# Designing a minibinder against a phage-related protein from Nitrospira

This site asks a binder to handle two kinds of chemistry side by side. An exposed loop rich in leucine and proline lies between a helix carrying acidic residues and strands crowded with arginines. A binder has to cover the nonpolar patch while accommodating the charges around it.

The target, a phage-related protein from Nitrospira, is shown here in what may be a single domain: MKSITFHPKALAFIRDQSPLLKRELGEALRDLQKGISIGLPLSRPMPSVASGAHELRVRSTTTTVRVFYFVKLADTILVFHGFQKKTQKTPAHEIALGQRRLQEMVDGND

The starting design is a helical minibinder of 83 residues: MEKYSKEERALFKRAKEIFKYAFKNGKITKEEREKLIKALIESFEMPNFAKNVAKMSLDYFAEAIISHLNDNYGLDLSLEDIQ

Computed backbone of the complex, before any changes:
């Protein structure tokens, strides 16, 4: 099974979510750890963030959140950004945060 | 598609309608439409697809597909555009 590493800001965001939303996210992340792929529409590539980065769509009854993740070659899943999306298009601010946070995780652990 | 449930087939049909709209309105190319259909088929073949979509309404599924098009193809579609 692959390991998971969270950017501190992504973990803080996730911890603030409802129990139902955290359960749905946990199930998806466990599937990824087992090597089970998730495709459209729950997951999609996010090349604007980085080649190999993906976005997971997680829903409760009233709220949808997005979680950026990257499956690292060394059997690690990096979960590096989460946000609530109110529009059909990801704001540039969230893309920029994703880029920075992924880089922090990659640079900070060499 | 005969191995998929009635509900799954409705989801697939709805996504194809969205792709057809984008193509006919010049928002994506023929090649991009074919790539999107292929990606959708690949998603339907994944082990947990049925579980992952079981709680989705047709409109929620459509919104997720539109979001993918908008972010990954640089579009500005809405559900109202497609009806």
């Amino acid at each position: 099974m692959k390991s998971i590493t969270f950017h501190p800001k992504a973990l803080a965001f996730i911890r603030d979510q409802s129990p139902l939303l955290k359960r749905e996210l946990g199930e998806a992340l466990r599937d990824l750890q087992k090597g089970i792929s998730i495709g459209l529409p729950l997951s999609r590539p996010m090349p604007s963030v980085a080649s190999g980065a993906h976005e997971l769509r997680v829903r409760s009854t009233t709220t949808t959140v997005r979680v950026f993740y990257f499956v690292k070659l060394a059997d690690t899943i990096l979960v590096f950004h989460g946000f609530q999306k109110k529009t059909q298009k990801t704001p540039a601010h969230e893309i920029a945060l994703g880029q920075r946070r992924l880089q922090e995780m990659v640079d900070g652990n060499d | 598609m005969e191995k998929y449930s009635k509900e799954e087939r409705a989801l697939f049909k709805r996504a194809k309608e969205i792709f057809k709209y984008a193509f006919k309105n010049g928002k994506i190319t023929k090649e991009e439409r074919e790539k999107l259909i292929k990606a959708l088929i690949e998603s339907f073949e994944m082990p947990n697809f049925a579980k992952n979509v079981a709680k989705m309404s047709l409109d929620y599924f459509a919104e997720a597909i539109i979001s993918h098009l908008n972010d990954n193809y640089g579009l500005d579609l809405s559900l109202e555009d497609i009806q």

All structures and binding outcomes here are computed, and none comes from an experiment.

At the start, binder S43 and M46 lie along the target's S37–L40 stretch, while binder M56, F61 and A64 gather around target P41. Helix 4 of the binder continues past target R57, R66 and R44. Mutations always refer to the binder, and each variant is compared with its parent, the best design up to that point.

## F49H and A64L

Together, F49H and A64L are predicted to improve binding, and both are kept. L64 retains alanine's contacts with target P41 and R57 and adds a hydrogen bond from its backbone to R57. Position 49 only grazes the target with either side chain. Leucine may seat helix 4 more snugly, although neither mutation is tested alone.

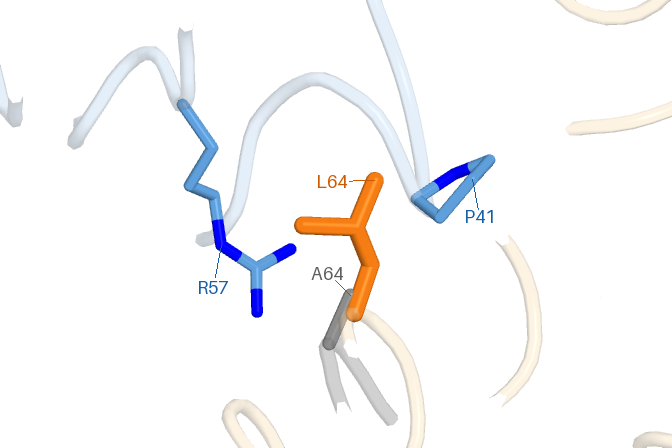
A64L beside target P41 and R57, with the old side chain in gray, the new one in orange and target residues in blue. Dashes in these pictures mark polar contacts in a single prediction; a bond that most other predictions lack is treated as absent in the text.

## S43V and K51H

The calculation strongly disfavors S43V with K51H, and yields no reliable binding pose. In the parent, binder S43 hydrogen-bonds to the backbone of target L40, and binder K51 pairs with target D31. Valine has no hydroxyl and histidine is mostly uncharged, so either loss could matter.

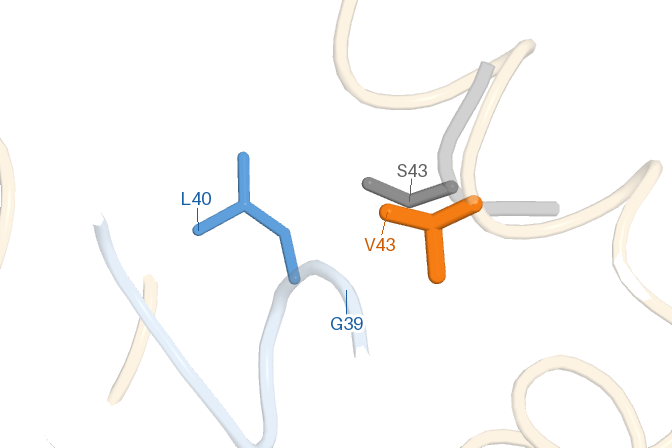
S43V, overlaid on the parent's pose, near target G39 and L40.

## S67E and D71E

Predicted binding is stronger with S67E and D71E, which pass into the parent. Where serine hydrogen-bonded to target K85, E67 forms salt bridges with target R57, R66 and K85, though it sits near the acidic E55. E71 preserves aspartate's links to target R44, K85 and T90 while escaping its closeness to E55. Long acidic side chains appear well matched to this basic surface.

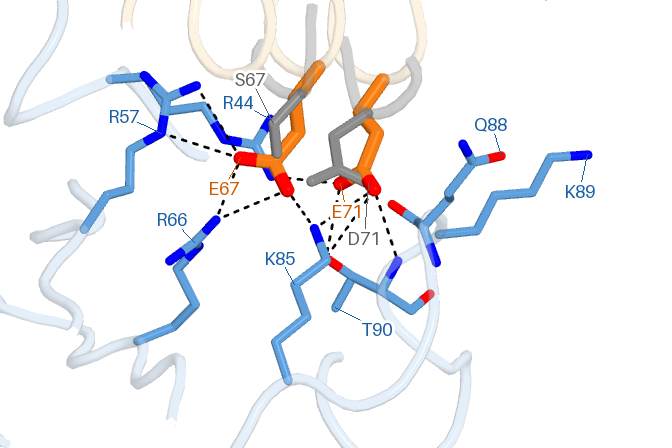
S67E and D71E among target R44, R57, R66, K85 and T90.

## H68T

H68T is predicted to stabilize the complex and is carried forward. Histidine rested against target L40, R44 and P45. Threonine retains the L40 contact and hydrogen-bonds to target R57, suggesting that a compact polar residue suits the boundary between loop and strands.

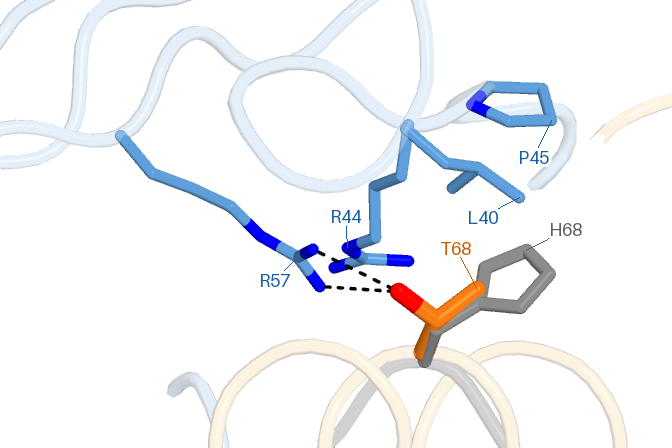
H68T with target L40, R44, P45 and R57.

## S43K, L64I and E67I

Combining S43K, L64I and E67I is predicted to impair binding severely, leaving no trustworthy pose. The variant puts a long lysine where serine met the target backbone, reshapes the side chain against target P41, and removes the acid paired with target R66 and K85. Any of these could be responsible.

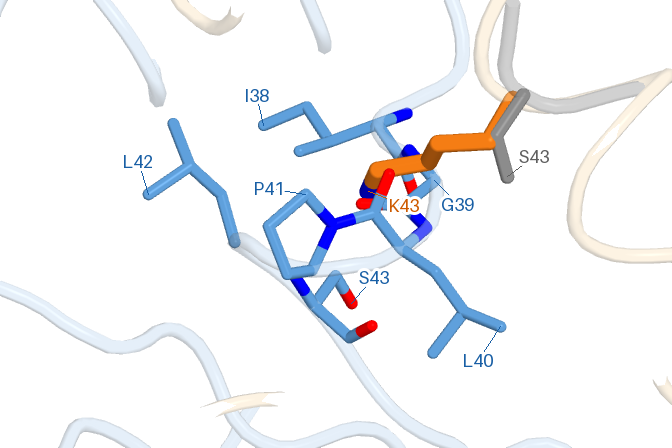
S43K, superimposed on the parent's pose, beside the target segment from I38 to S43.

## N52K

N52K leaves predicted binding essentially unchanged and is not adopted. Lysine still touches target L42 and gains a salt bridge to target D31, but binder K51 loses its own bridge to that residue. The changes may simply offset each other.

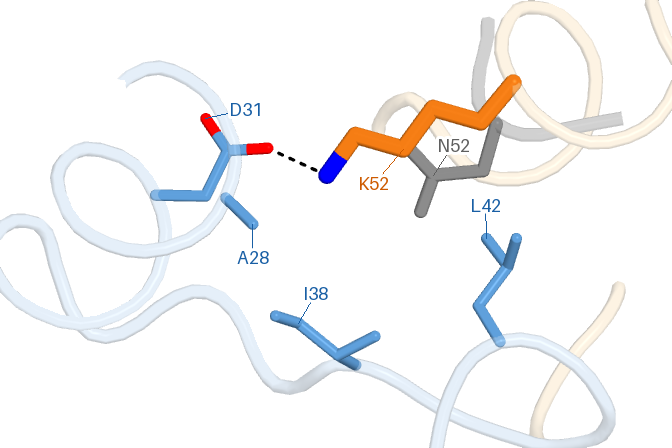
N52K near target D31, I38 and L42.

## A39Y, L40Y and M56H

Predicted binding is much weaker with A39Y, L40Y and M56H. Both tyrosines make fuller contact with target L40 than the residues they replace. However, H56 gives up methionine's packing against target P41 and L42. Poorer coverage of that patch is one possible cause, and the bulk of the tyrosines is another.

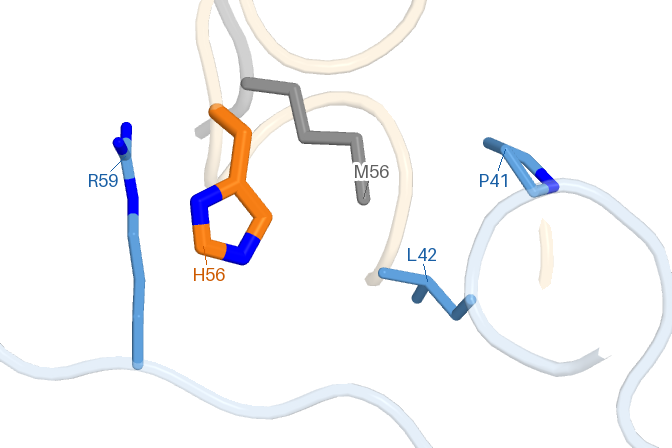
M56H beside target P41, L42 and R59.

## T68R

On its own, T68R is predicted to destabilize the complex greatly. Arginine gains hydrogen bonds to the target backbone and a salt bridge to target E55, but brings positive charge close to target R44 and R66. The hydrogen bonds from binder T68 and L64 to target R57 disappear. Repulsion and crowding probably outweigh the added contacts.

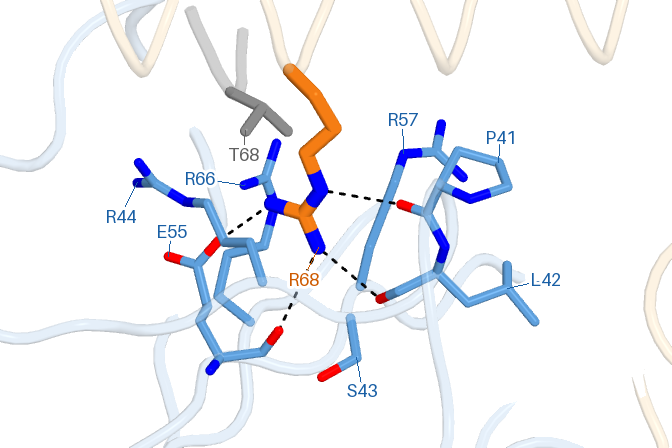
T68R among target P41, L42, R44, E55, R57 and R66.

## N48R and L75A

The pair N48R and L75A is disfavored by the calculation. Asparagine reached target D31, I36 and the backbone of S37. Arginine forms a salt bridge with D31 but loses the other contacts and approaches target K34, while binder K51 releases D31. Position 75 makes no lasting target contact, though an effect on the binder's fold cannot be excluded.

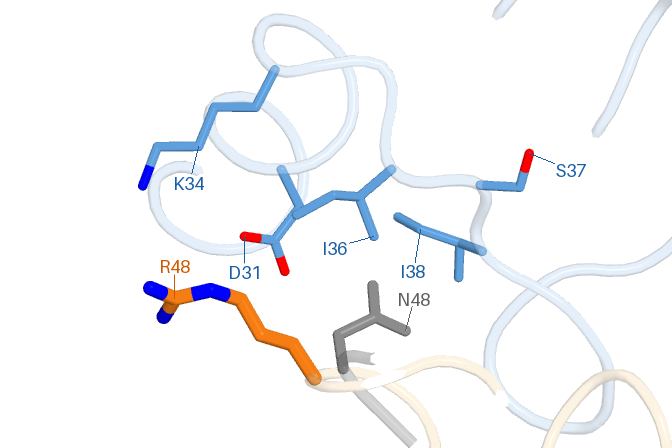
N48R with target D31, K34, I36 and S37.

## M46L

M46L is predicted to impair binding. Leucine stays against target S37 and I38 but no longer reaches G39, and binder N48 and K51 also lose contacts. In this pose, the flexible, unbranched methionine seems to follow the target loop better.

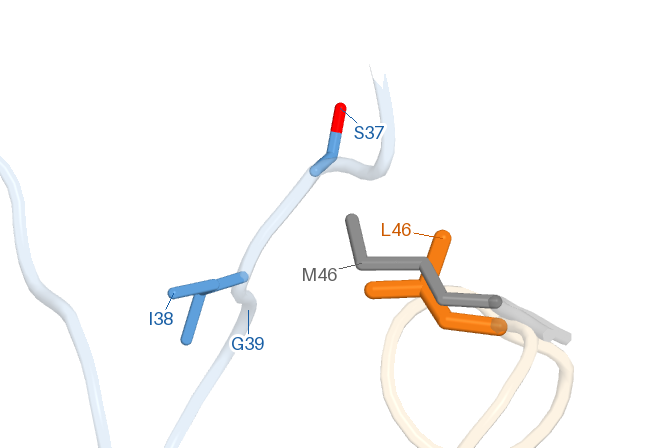
M46L along target S37, I38 and G39.

## M46A and N48K

With M46A and N48K, predicted binding is weaker. Alanine abandons the target's S37–G39 stretch and merely brushes I36. Lysine pairs with target D31 but lacks asparagine's loop contacts. Binder H49 and V53 gain packing against target L42, apparently without making up the difference.

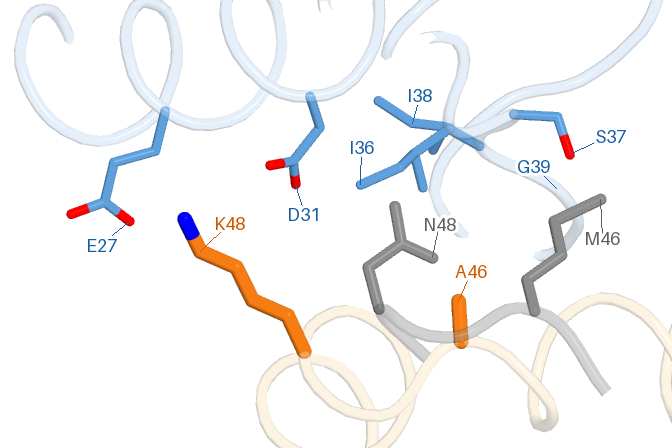
M46A and N48K near target D31 and the I36–G39 segment.

## E71D

Reverting to aspartate with E71D is predicted to destabilize the complex. The shorter acid still engages target R44 and T90, but loses target K85 and K89 and again lies near E55. This single mutation supports the idea that side-chain length matters here, even at the same charge.

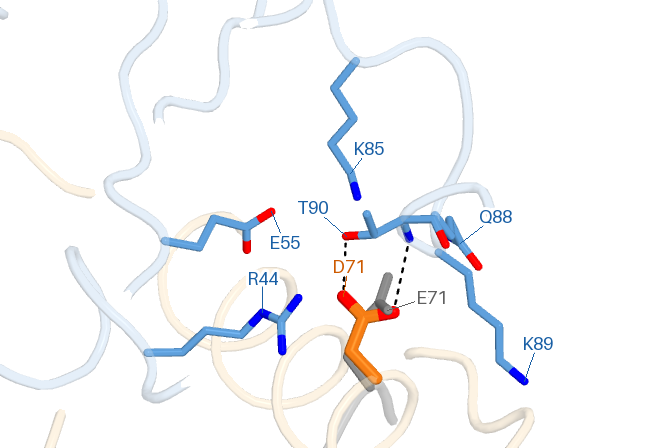
E71D among target R44, E55, K85, K89 and T90.

## M46Q, N48R and V53I

The calculation favors M46Q, N48R and V53I together, making this variant the new parent. The pose shifts, and Q46 rests on target I36 instead of S37–G39, while R48 forms a salt bridge with target D31. I53 packs against target P41 and L42, where valine only skimmed P41. Binder A39 and L40 now lie against target L40, with A39 making a backbone-to-backbone hydrogen bond.

N48R also appears in a disfavored variant, so its value may depend on its neighbors and the pose. No single mutation can be credited.

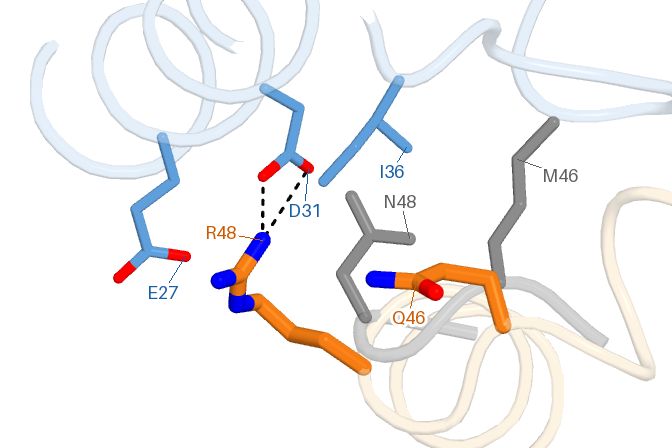
M46Q and N48R near target E27, D31 and I36, with the old binder overlaid on the new pose.

## A39L

Predicted binding strengthens with A39L, and the leucine is retained. It preserves alanine's backbone hydrogen bond and packing with target L40 and extends to target P45. The gain plausibly comes from covering more of the loop's nonpolar surface.

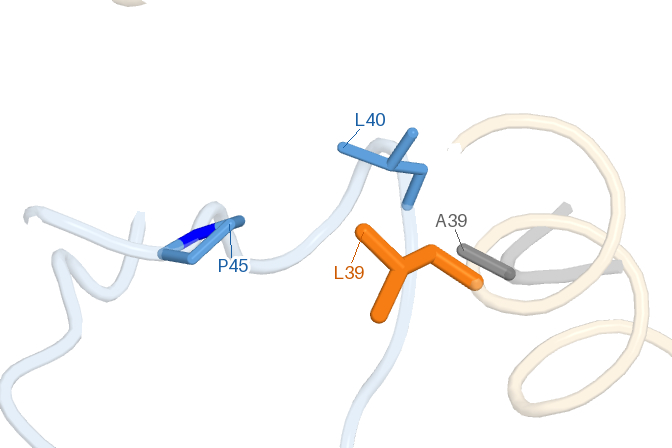
A39L against target L40 and P45.

## T68S, E71D and N72F

T68S, E71D and N72F together are strongly disfavored by the calculation. Serine holds the hydrogen bond to target R57 but loses contact with target L40. D71 pairs with target R44 but misses the T90 backbone. Phenylalanine packs on target P45 and P47 at the cost of asparagine's hydrogen bonds to R44 and the P45 backbone. These losses may add up, and E71D is already unfavorable alone in an earlier parent.

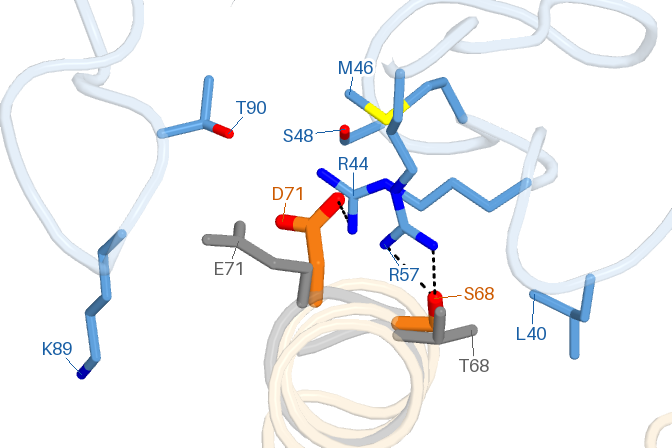
T68S and E71D near target L40, R44, R57 and T90.

## K27L, L39Q and N52K

K27L, L39Q and N52K are predicted to make little difference to binding, so the parent stands. Position 27 has no persistent target contact, and Q39 reproduces leucine's contacts with target L40 and P45. K52 gains salt bridges to target E24 and E27 and touches L42. The contacts do not explain why these additions bring no net benefit.

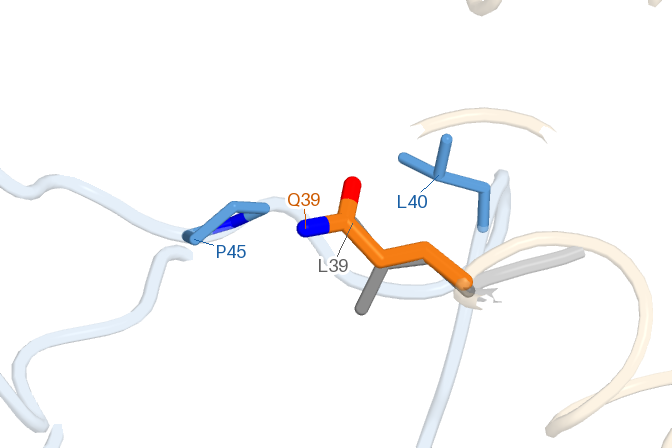
L39Q beside target L40 and P45.

## The resulting design

The best design overall carries A39L, M46Q, N48R, F49H, V53I, A64L, S67E, H68T and D71E. Its predicted binding is much stronger than that of the start, and its interface is modelled with confidence.

Final sequence: MEKYSKEERALFKRAKEIFKYAFKNGKITKEEREKLIKLLIESFEQPRHAKNIAKMSLDYFAELIIETLNENYGLDLSLEDIQ

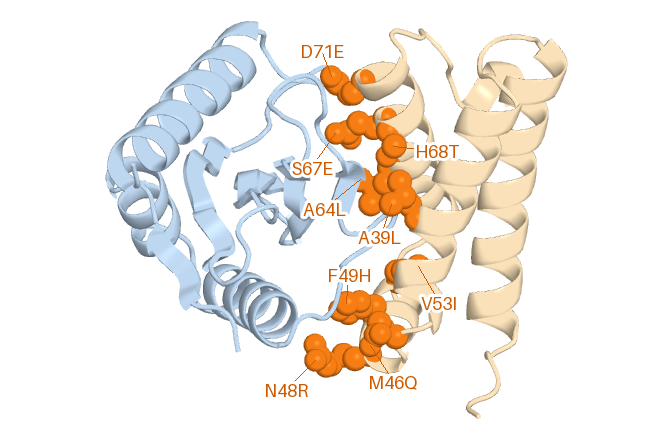
The final complex, with the target in pale blue, the binder in pale orange and side chains that differ from the start as orange spheres.

## What this target wants from a binder

The predictions favor nonpolar coverage of the target's L40–P41–L42 loop, supplied by binder L40, I53, M56, F61 and L64. Binder position 39 hydrogen-bonds through its backbone and benefits from a side chain that reaches target P45. Leucine does this, and glutamine may serve too. Binder S43 is worth preserving for its hydrogen bonds to the loop backbone, although its replacements are only tested alongside other mutations.

On the basic side, the calculations prefer glutamates at binder positions 67 and 71 and a compact threonine at 68, with N72 retained for its bonds to target R44 and P45. On the acidic side, binder R48 and H49 meet target D31, with Q46 against target I36. Positions 46, 48 and 53 are best considered together.

The clearest mutations to avoid are arginine at binder position 68 and shortening E71 to aspartate, followed by leucine at 46 in the earlier pose. Extra salt bridges do not guarantee stronger predicted binding, as lysine at binder position 52 shows.